# A nanobody against the epsilon subunit of Lentisphaerota F0F1 ATP synthase

Target: MTFPFRILTPGGTIVGGDVTHVQVRTQVGSLGVMARHAPMVAACPAGLVRIQQEGGWVAFKTDDAVLTTDGTQATLLTAHAQYAGSHDGITP

Starting nanobody, numbered sequentially: QVQLQESGGGLVQAGSSLRLACAATGSFSSILAMGWYRQAPGKQRGMVAIIRDDGSINYADSVKGRFTISRDNAKNTVYLQMNSLKPEDTATYYCHAYVFIRRGRDQYLKIYWGQGTQVTVSS

In silico complex, binder last:
């Protein structure tokens, strides 16, 4: 099952389309978001955000961010995000 | 838009080799990953080999040691060298690409599929 994901920055938006998994780091450890996740807001220190789509994982390096989900989509808000490569399902 | 054009399929005897190629053309800002999936009749489409922009490669266990994926970045083309072909390798092989498309200040992650090329391996 997939859900829409995007990274919003003042300089523009990265539209992830339909993703299966988003993985971020929070103050208390790694957090994975999948479809129909309960609504939540999480603070994410600067680091890697990993998203999974058909074709594997991709990563973005972000500044401090806020991840939100309403159970139907997820959004990461940050001042800066940069593509950081693709990875073979390696967890942070 | 992005188009993927496969070539190199065909009918061969078991133990033979084939080389598939897939070229990506069209409007994209970068290719994040390219590779090959295959589907035999009555089966789900499955990954065969993927090469990513950082050079990392994944193979399905069933093809490790026999298939080799490579890339020519100047031509946006990936190749699949298929050695020691077996009847169970018979399938339609689909090129797959994971790309960014830039539209103004936004970047879109898109997945594209080729039309497929038939590989048939007779005993």

All structures and effects on binding here are computer predictions, not measurements.

## Leucine 32 to phenylalanine, tyrosine 108 to arginine

What do these CDR1 and CDR3 swaps do? They are expected to hurt. The binder's Leu32 rests against target Tyr83, and its Tyr108 against target Val15. The variant has no reliable pose, perhaps because charged arginine is a poor partner for valine.

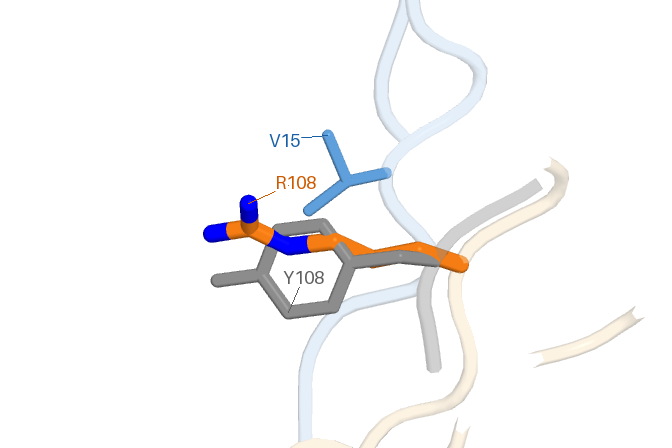
Tyrosine 108 to arginine near target Val15, overlaid on the earlier pose, with the old side chain gray, the new orange and the target blue. Only one of the repeated predictions is pictured each time, with dashes for its possible hydrogen bonds; some don't hold up in repeat predictions, and the text doesn't count them.

## Arginine 105 to glycine, leucine 109 to isoleucine

How does CDR3 take this pair? The predicted effect is negative. Arg105 hydrogen-bonds to the backbone of target Pro10, while Leu109 pairs backbones with target Val15. Glycine removes a side chain and isoleucine branches near the backbone; either could explain why the model cannot settle on a pose.

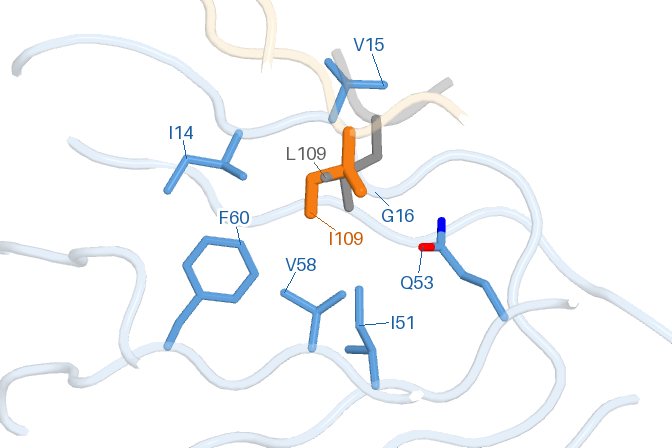
Leucine 109 to isoleucine near target Val15 and Gly16.

## Serine 56 to tyrosine, isoleucine 57 to histidine

What about two aromatic rings in CDR2? The variant is less likely to bind, by the model. Neither original residue touches the target consistently, so lost contacts do not explain why its placement becomes uncertain.

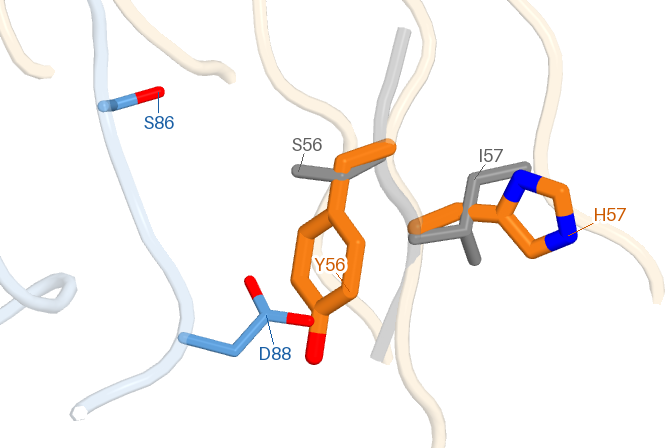
Serine 56 to tyrosine and isoleucine 57 to histidine near target Ser86 and Asp88, overlaid on the earlier pose.

## Leucine 32 to glycine, isoleucine 50 to leucine

How do these CDR1 and CDR2 swaps combine? They are predicted to be tolerated, with no clear gain. Gly32 gives up target Tyr83, and in a different pose the binder's Leu50 meets that ring instead, possibly compensating. The starting design remains the running best.

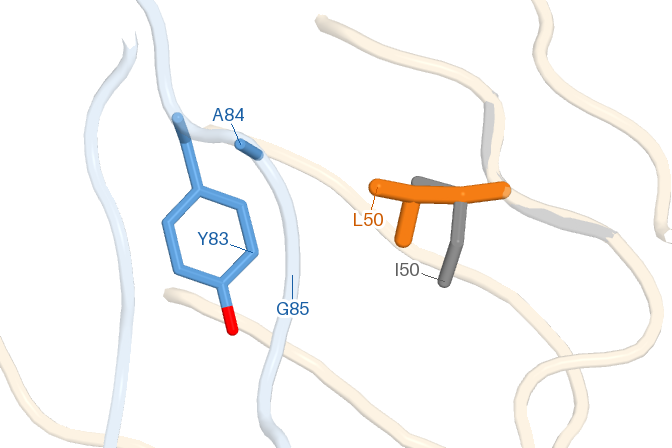
Isoleucine 50 to leucine near target Tyr83, with the old binder overlaid on the new pose.

## Serine 56 to aspartate, arginine 105 to serine

What follows from lowering the net charge this way? The modelled interaction gets weaker, with no dependable pose. Ser56 has no lasting contact to lose, but serine at 105 is probably too short to reach target Pro10 as arginine does.

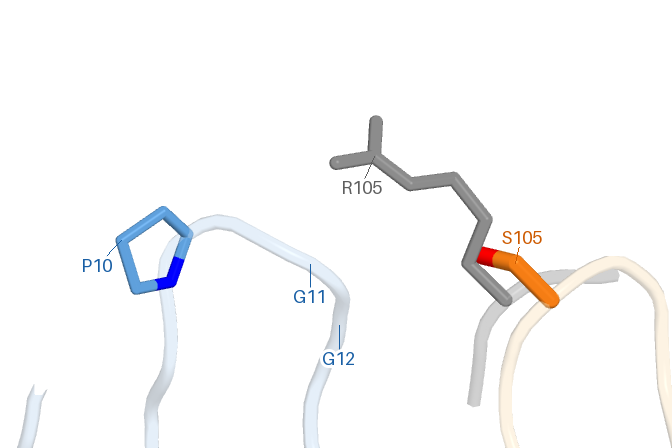
Arginine 105 to serine near target Pro10 and Gly11, overlaid on the earlier pose.

## Aspartate 53 to leucine, asparagine 58 to arginine

How does this CDR2 pair fare? It is predicted to be damaging. The binder's Asp53 hydrogen-bonds to target Tyr83, which leucine's side chain cannot do, while Asn58 only grazes target Asp88. No convincing pose emerges.

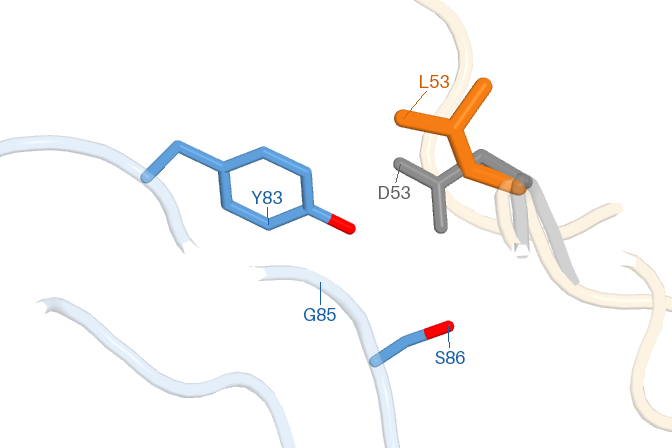
Aspartate 53 to leucine near target Tyr83, overlaid on the earlier pose.

## Glutamine 107 to isoleucine

What does a hydrophobic residue do here in CDR3? It is expected to help, and becomes part of the running best. Both residues form backbone hydrogen bonds with target Thr13 and Val15, so the contacts do not explain the gain. Isoleucine favors extended conformations and may steady this strand pairing.

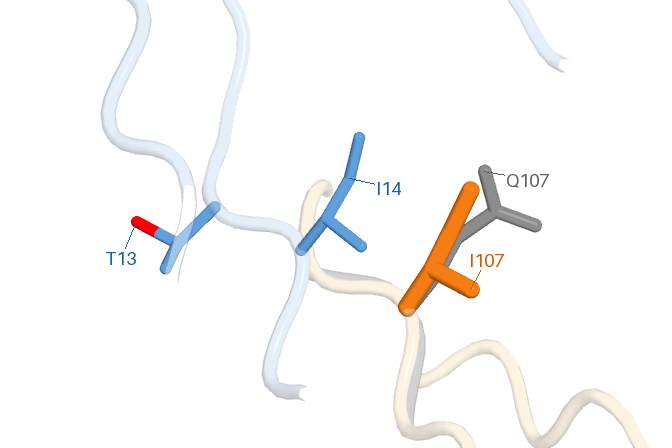
Glutamine 107 to isoleucine near target Thr13 and Ile14.

## Tyrosine 108 to lysine, leucine 109 to isoleucine

What happens when these CDR3 neighbors change together? Binding is less likely, by the model, and the pose is unresolved. Tyr108 covers target Val15, and Leu109 lies against target Ile14 and Gly16. A charge or an altered branch may disturb this largely nonpolar fit.

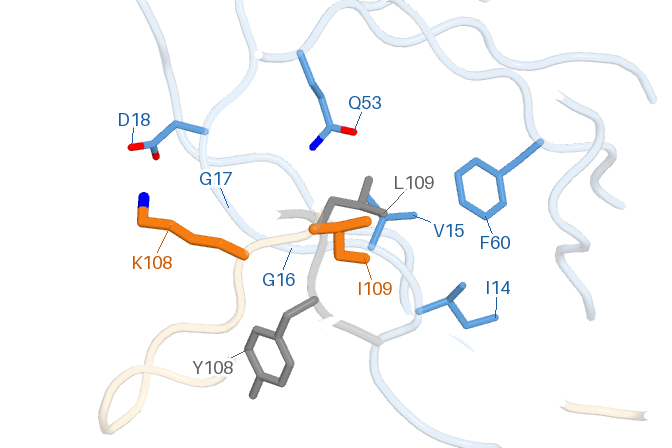
Tyrosine 108 to lysine and leucine 109 to isoleucine near target Ile14, Val15 and Gly16.

## Arginine 105 to leucine, isoleucine 107 to asparagine

How does this CDR3 combination compare? The predicted effect is negative. Leu105 trades arginine's contact with target Gly11 for a backbone bond to Thr13, and Asn107 keeps the strand pairing. However, the binder's Asp53 loses its bond to target Tyr83, and asparagine's weak preference for strands may add to the cost.

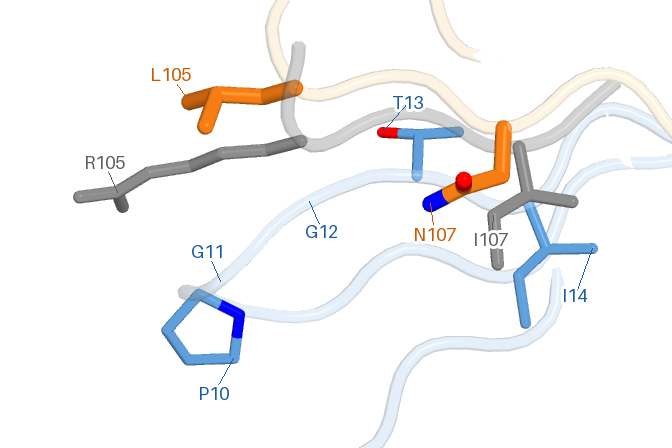
Arginine 105 to leucine and isoleucine 107 to asparagine near target Gly11 and Thr13.

## Arginine 52 to tyrosine, lysine 110 to arginine

What comes of these CDR2 and CDR3 swaps? The modelled interaction is about the same, and neither is kept. Arg52 touches target His87 and Asp88, whereas tyrosine touches Ser86 and His87, apparently an even trade. Neither residue at 110 engages the target steadily.

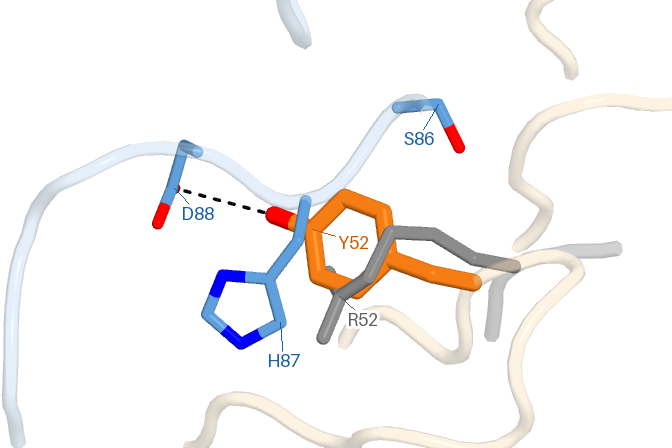
Arginine 52 to tyrosine near target Ser86, His87 and Asp88.

## Asparagine 58 to lysine, isoleucine 107 to tryptophan

What do these larger side chains do? They are expected to hurt. In the running best, Asn58 hydrogen-bonds to target Asp88; lysine makes no stable contact despite its complementary charge. Trp107 preserves the backbone bonds to target Thr13 and Val15 but adds nothing.

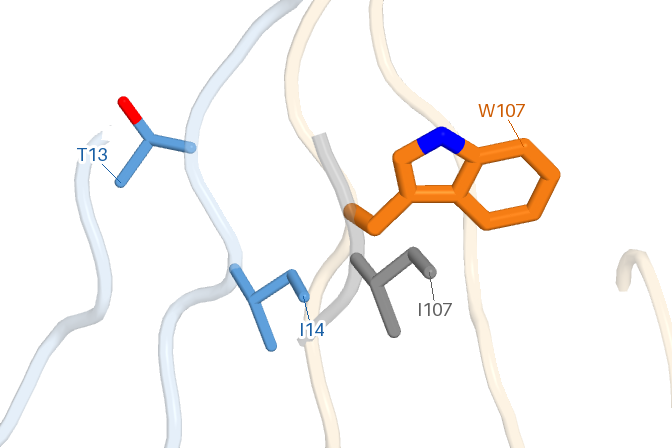
Isoleucine 107 to tryptophan near target Thr13 and Ile14.

## Serine 29 to threonine

What does an extra methyl group do in CDR1? The predicted effect is neutral, and the swap is not carried forward. Neither residue makes lasting contact with the target.

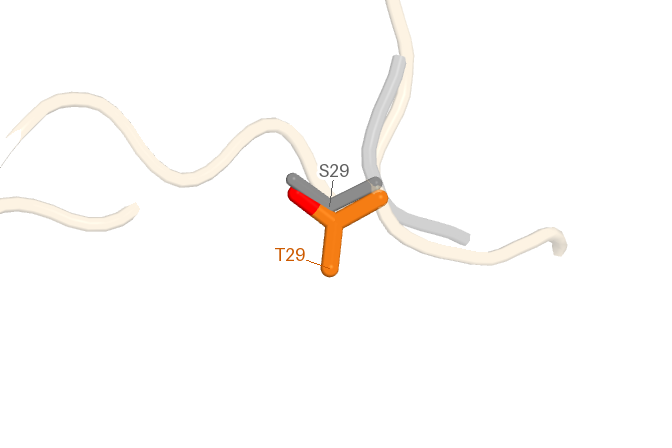
Serine 29 to threonine, with no target residue close enough to draw.

## Arginine 105 to asparagine, leucine 109 to tyrosine

How does CDR3 respond to this pair? The modelled interaction gets much weaker, and no trustworthy pose remains. Arg105 touches target Gly11, and Leu109 fits against target Ile14 and Gly16. Asparagine may fall short, or tyrosine may crowd the paired strands.

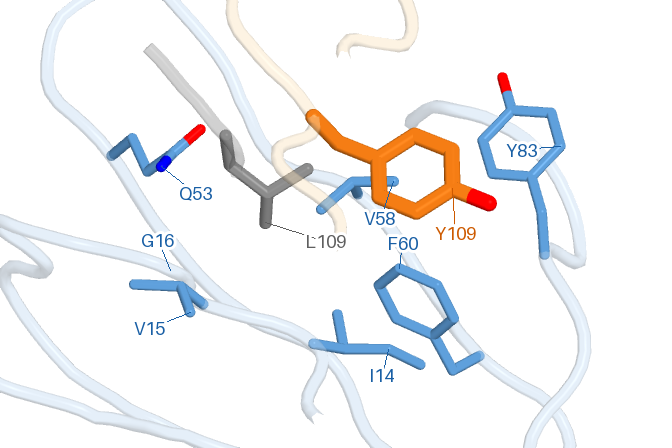
Leucine 109 to tyrosine near target Ile14, Val15 and Gly16.

## Arginine 52 to tyrosine, tyrosine 98 to arginine

What if CDR2 and CDR3 exchange these residue types? This is predicted to be highly advantageous, and both swaps join the running best. Tyr98 hydrogen-bonds to target Gln53 and touches Val58. Arg98 keeps both contacts and adds bonds to the backbone of target Glu54, Gly55 and Gly56, a loop whose carbonyls plausibly suit arginine's several donors. Tyr52 again meets target Ser86 and His87. Its earlier neutral showing points toward Arg98, though neither swap is tested alone.

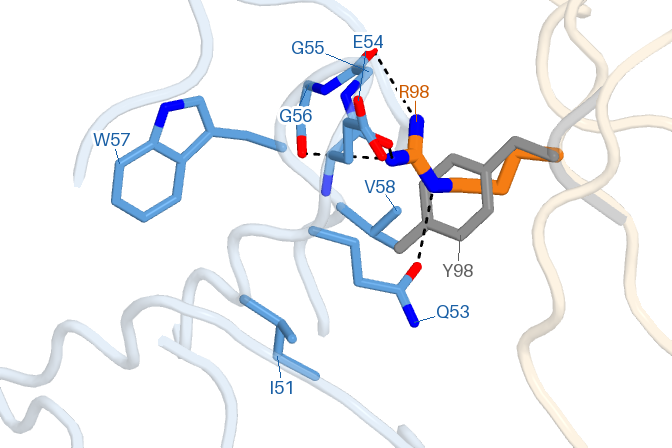
Tyrosine 98 to arginine near target Gln53, Glu54, Gly55 and Gly56.

## Leucine 109 to arginine

What does a positive charge do at this CDR3 position? The variant is far less likely to bind, by the model, and cannot be placed reliably. Leu109 now nestles against target Gln53 and Val58 while pairing backbones with Val15. This single swap suggests that a long, charged side chain cannot fill that snug site.

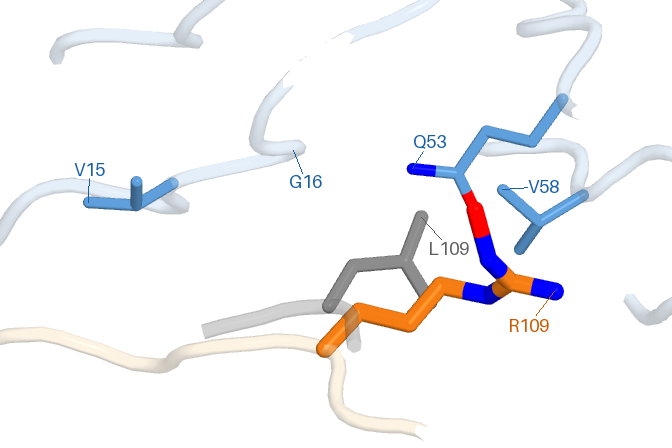
Leucine 109 to arginine near target Val15, Gln53 and Val58.

## Tyrosine 52 to isoleucine, lysine 110 to arginine

Where does this combination lead? It is expected to help, and both swaps enter the running best. Ile52 keeps target Ser86 and exchanges His87 for Asp88, while Arg110 only brushes target Gly17 and Gln53. The binder's Ala33 and Ile50 also reach target Asp88, and its Met47 reaches Gly89. The smaller residue at 52 may let this stretch of target settle closer.

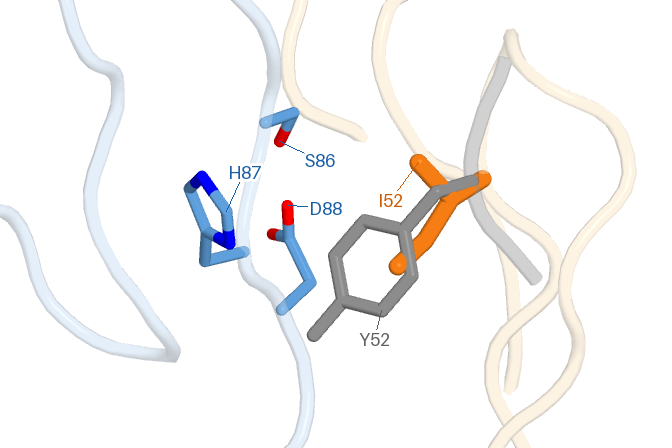
Tyrosine 52 to isoleucine near target Ser86, His87 and Asp88.

## Leucine 32 to tyrosine, isoleucine 107 to tyrosine

How do tyrosines fare in CDR1 and CDR3? The predicted effect is strongly negative. Tyr107 keeps the strand pairing, but Tyr32 abandons target Tyr83 to bond with Gln53 and touch Val58 and Ser86. The binder's Ala33 and Met47 lose target Asp88 and Gly89, suggesting that the ring disturbs the surrounding fit.

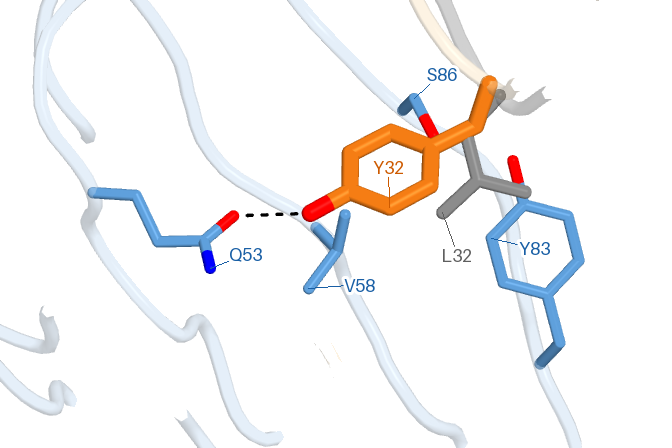
Leucine 32 to tyrosine near target Gln53, Val58, Tyr83 and Ser86.

## Leucine 32 to tyrosine, arginine 110 to leucine

What about the same CDR1 swap with another partner? It is predicted to be very damaging. Leu110, like arginine, only skims target Gly17 and Gln53. Tyr32 again leaves target Tyr83 for Gln53, and the same Ala33 and Met47 contacts vanish, making it the likelier cause.

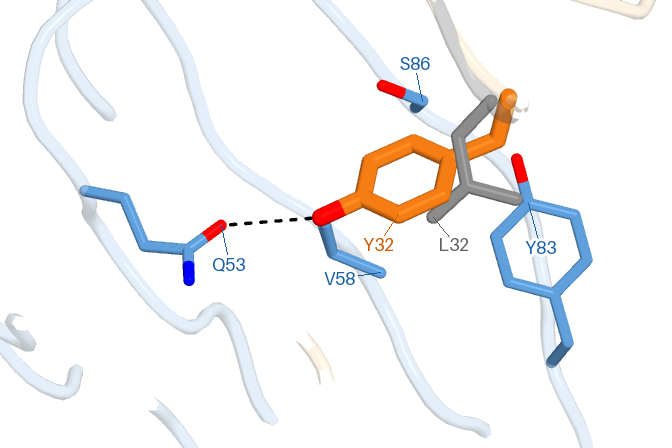
Leucine 32 to tyrosine near target Gln53, Val58, Tyr83 and Ser86.

## Aspartate 53 to leucine, arginine 98 to glutamine

What happens when these two charges are removed? The modelled interaction gets far weaker. The binder's Leu53 loses the hydrogen bond to target Tyr83. Arg98 bonds to target Gln53 and the Glu54 backbone and now forms a salt bridge with Asp88; shorter, neutral glutamine replaces these with a bond to the Trp57 backbone. Both losses probably matter.

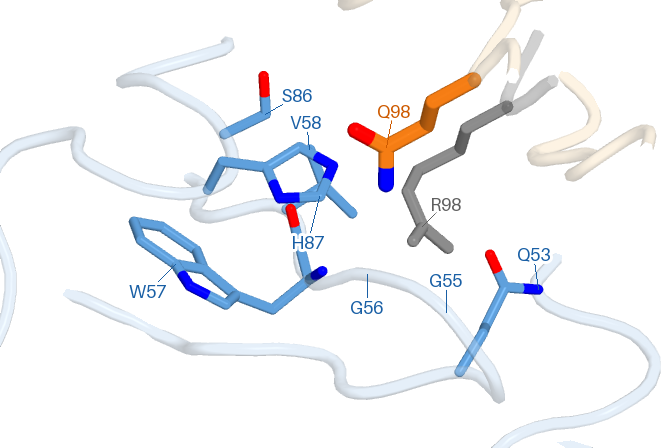
Arginine 98 to glutamine near target Gln53, Trp57 and Val58.

## The final design

The best design overall carries arginine 52 to isoleucine, tyrosine 98 to arginine, glutamine 107 to isoleucine and lysine 110 to arginine. It has a confidently modelled interface and is predicted to be far more likely to bind than the start.

Final nanobody: QVQLQESGGGLVQAGSSLRLACAATGSFSSILAMGWYRQAPGKQRGMVAIIIDDGSINYADSVKGRFTISRDNAKNTVYLQMNSLKPEDTATYYCHARVFIRRGRDIYLRIYWGQGTQVTVSS

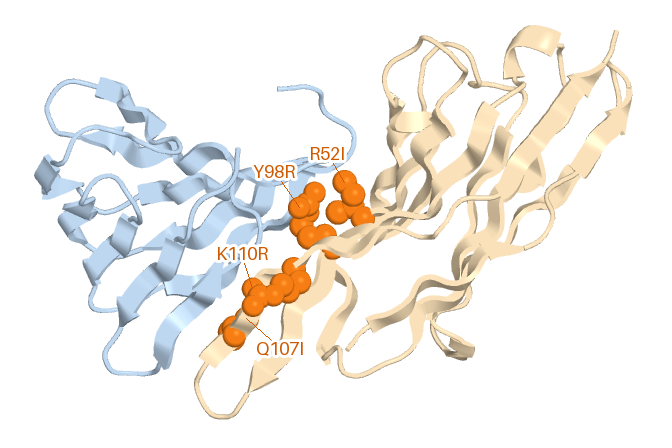
The final complex, with the target pale blue, the binder pale orange and the changed side chains as orange spheres.

## What this target wants

The predictions favor a CDR3 that pairs backbones with target Thr13, Val15 and Gly17. Along it, they favor Arg105 reaching target Pro10, strand-friendly Ile107, aromatic Tyr108 over target Val15, and hydrophobic Leu109 against target Ile51 and Val58.

They also favor a long, positive donor, Arg98, linking target Gln53, Glu54 and Asp88. Target Tyr83 is met by the binder's nonpolar Leu32 and Phe100 and hydrogen-bonding Asp53, while compact Ile52 suits target Ser86 and Asp88.

Arginine at binder position 109 is the clearest thing to avoid. On evidence from paired swaps, the predictions also disfavor aromatic rings at 32 or 107, positive charge at 58 or 108, shorter residues at 105, and loss of the polar groups at 53 and 98.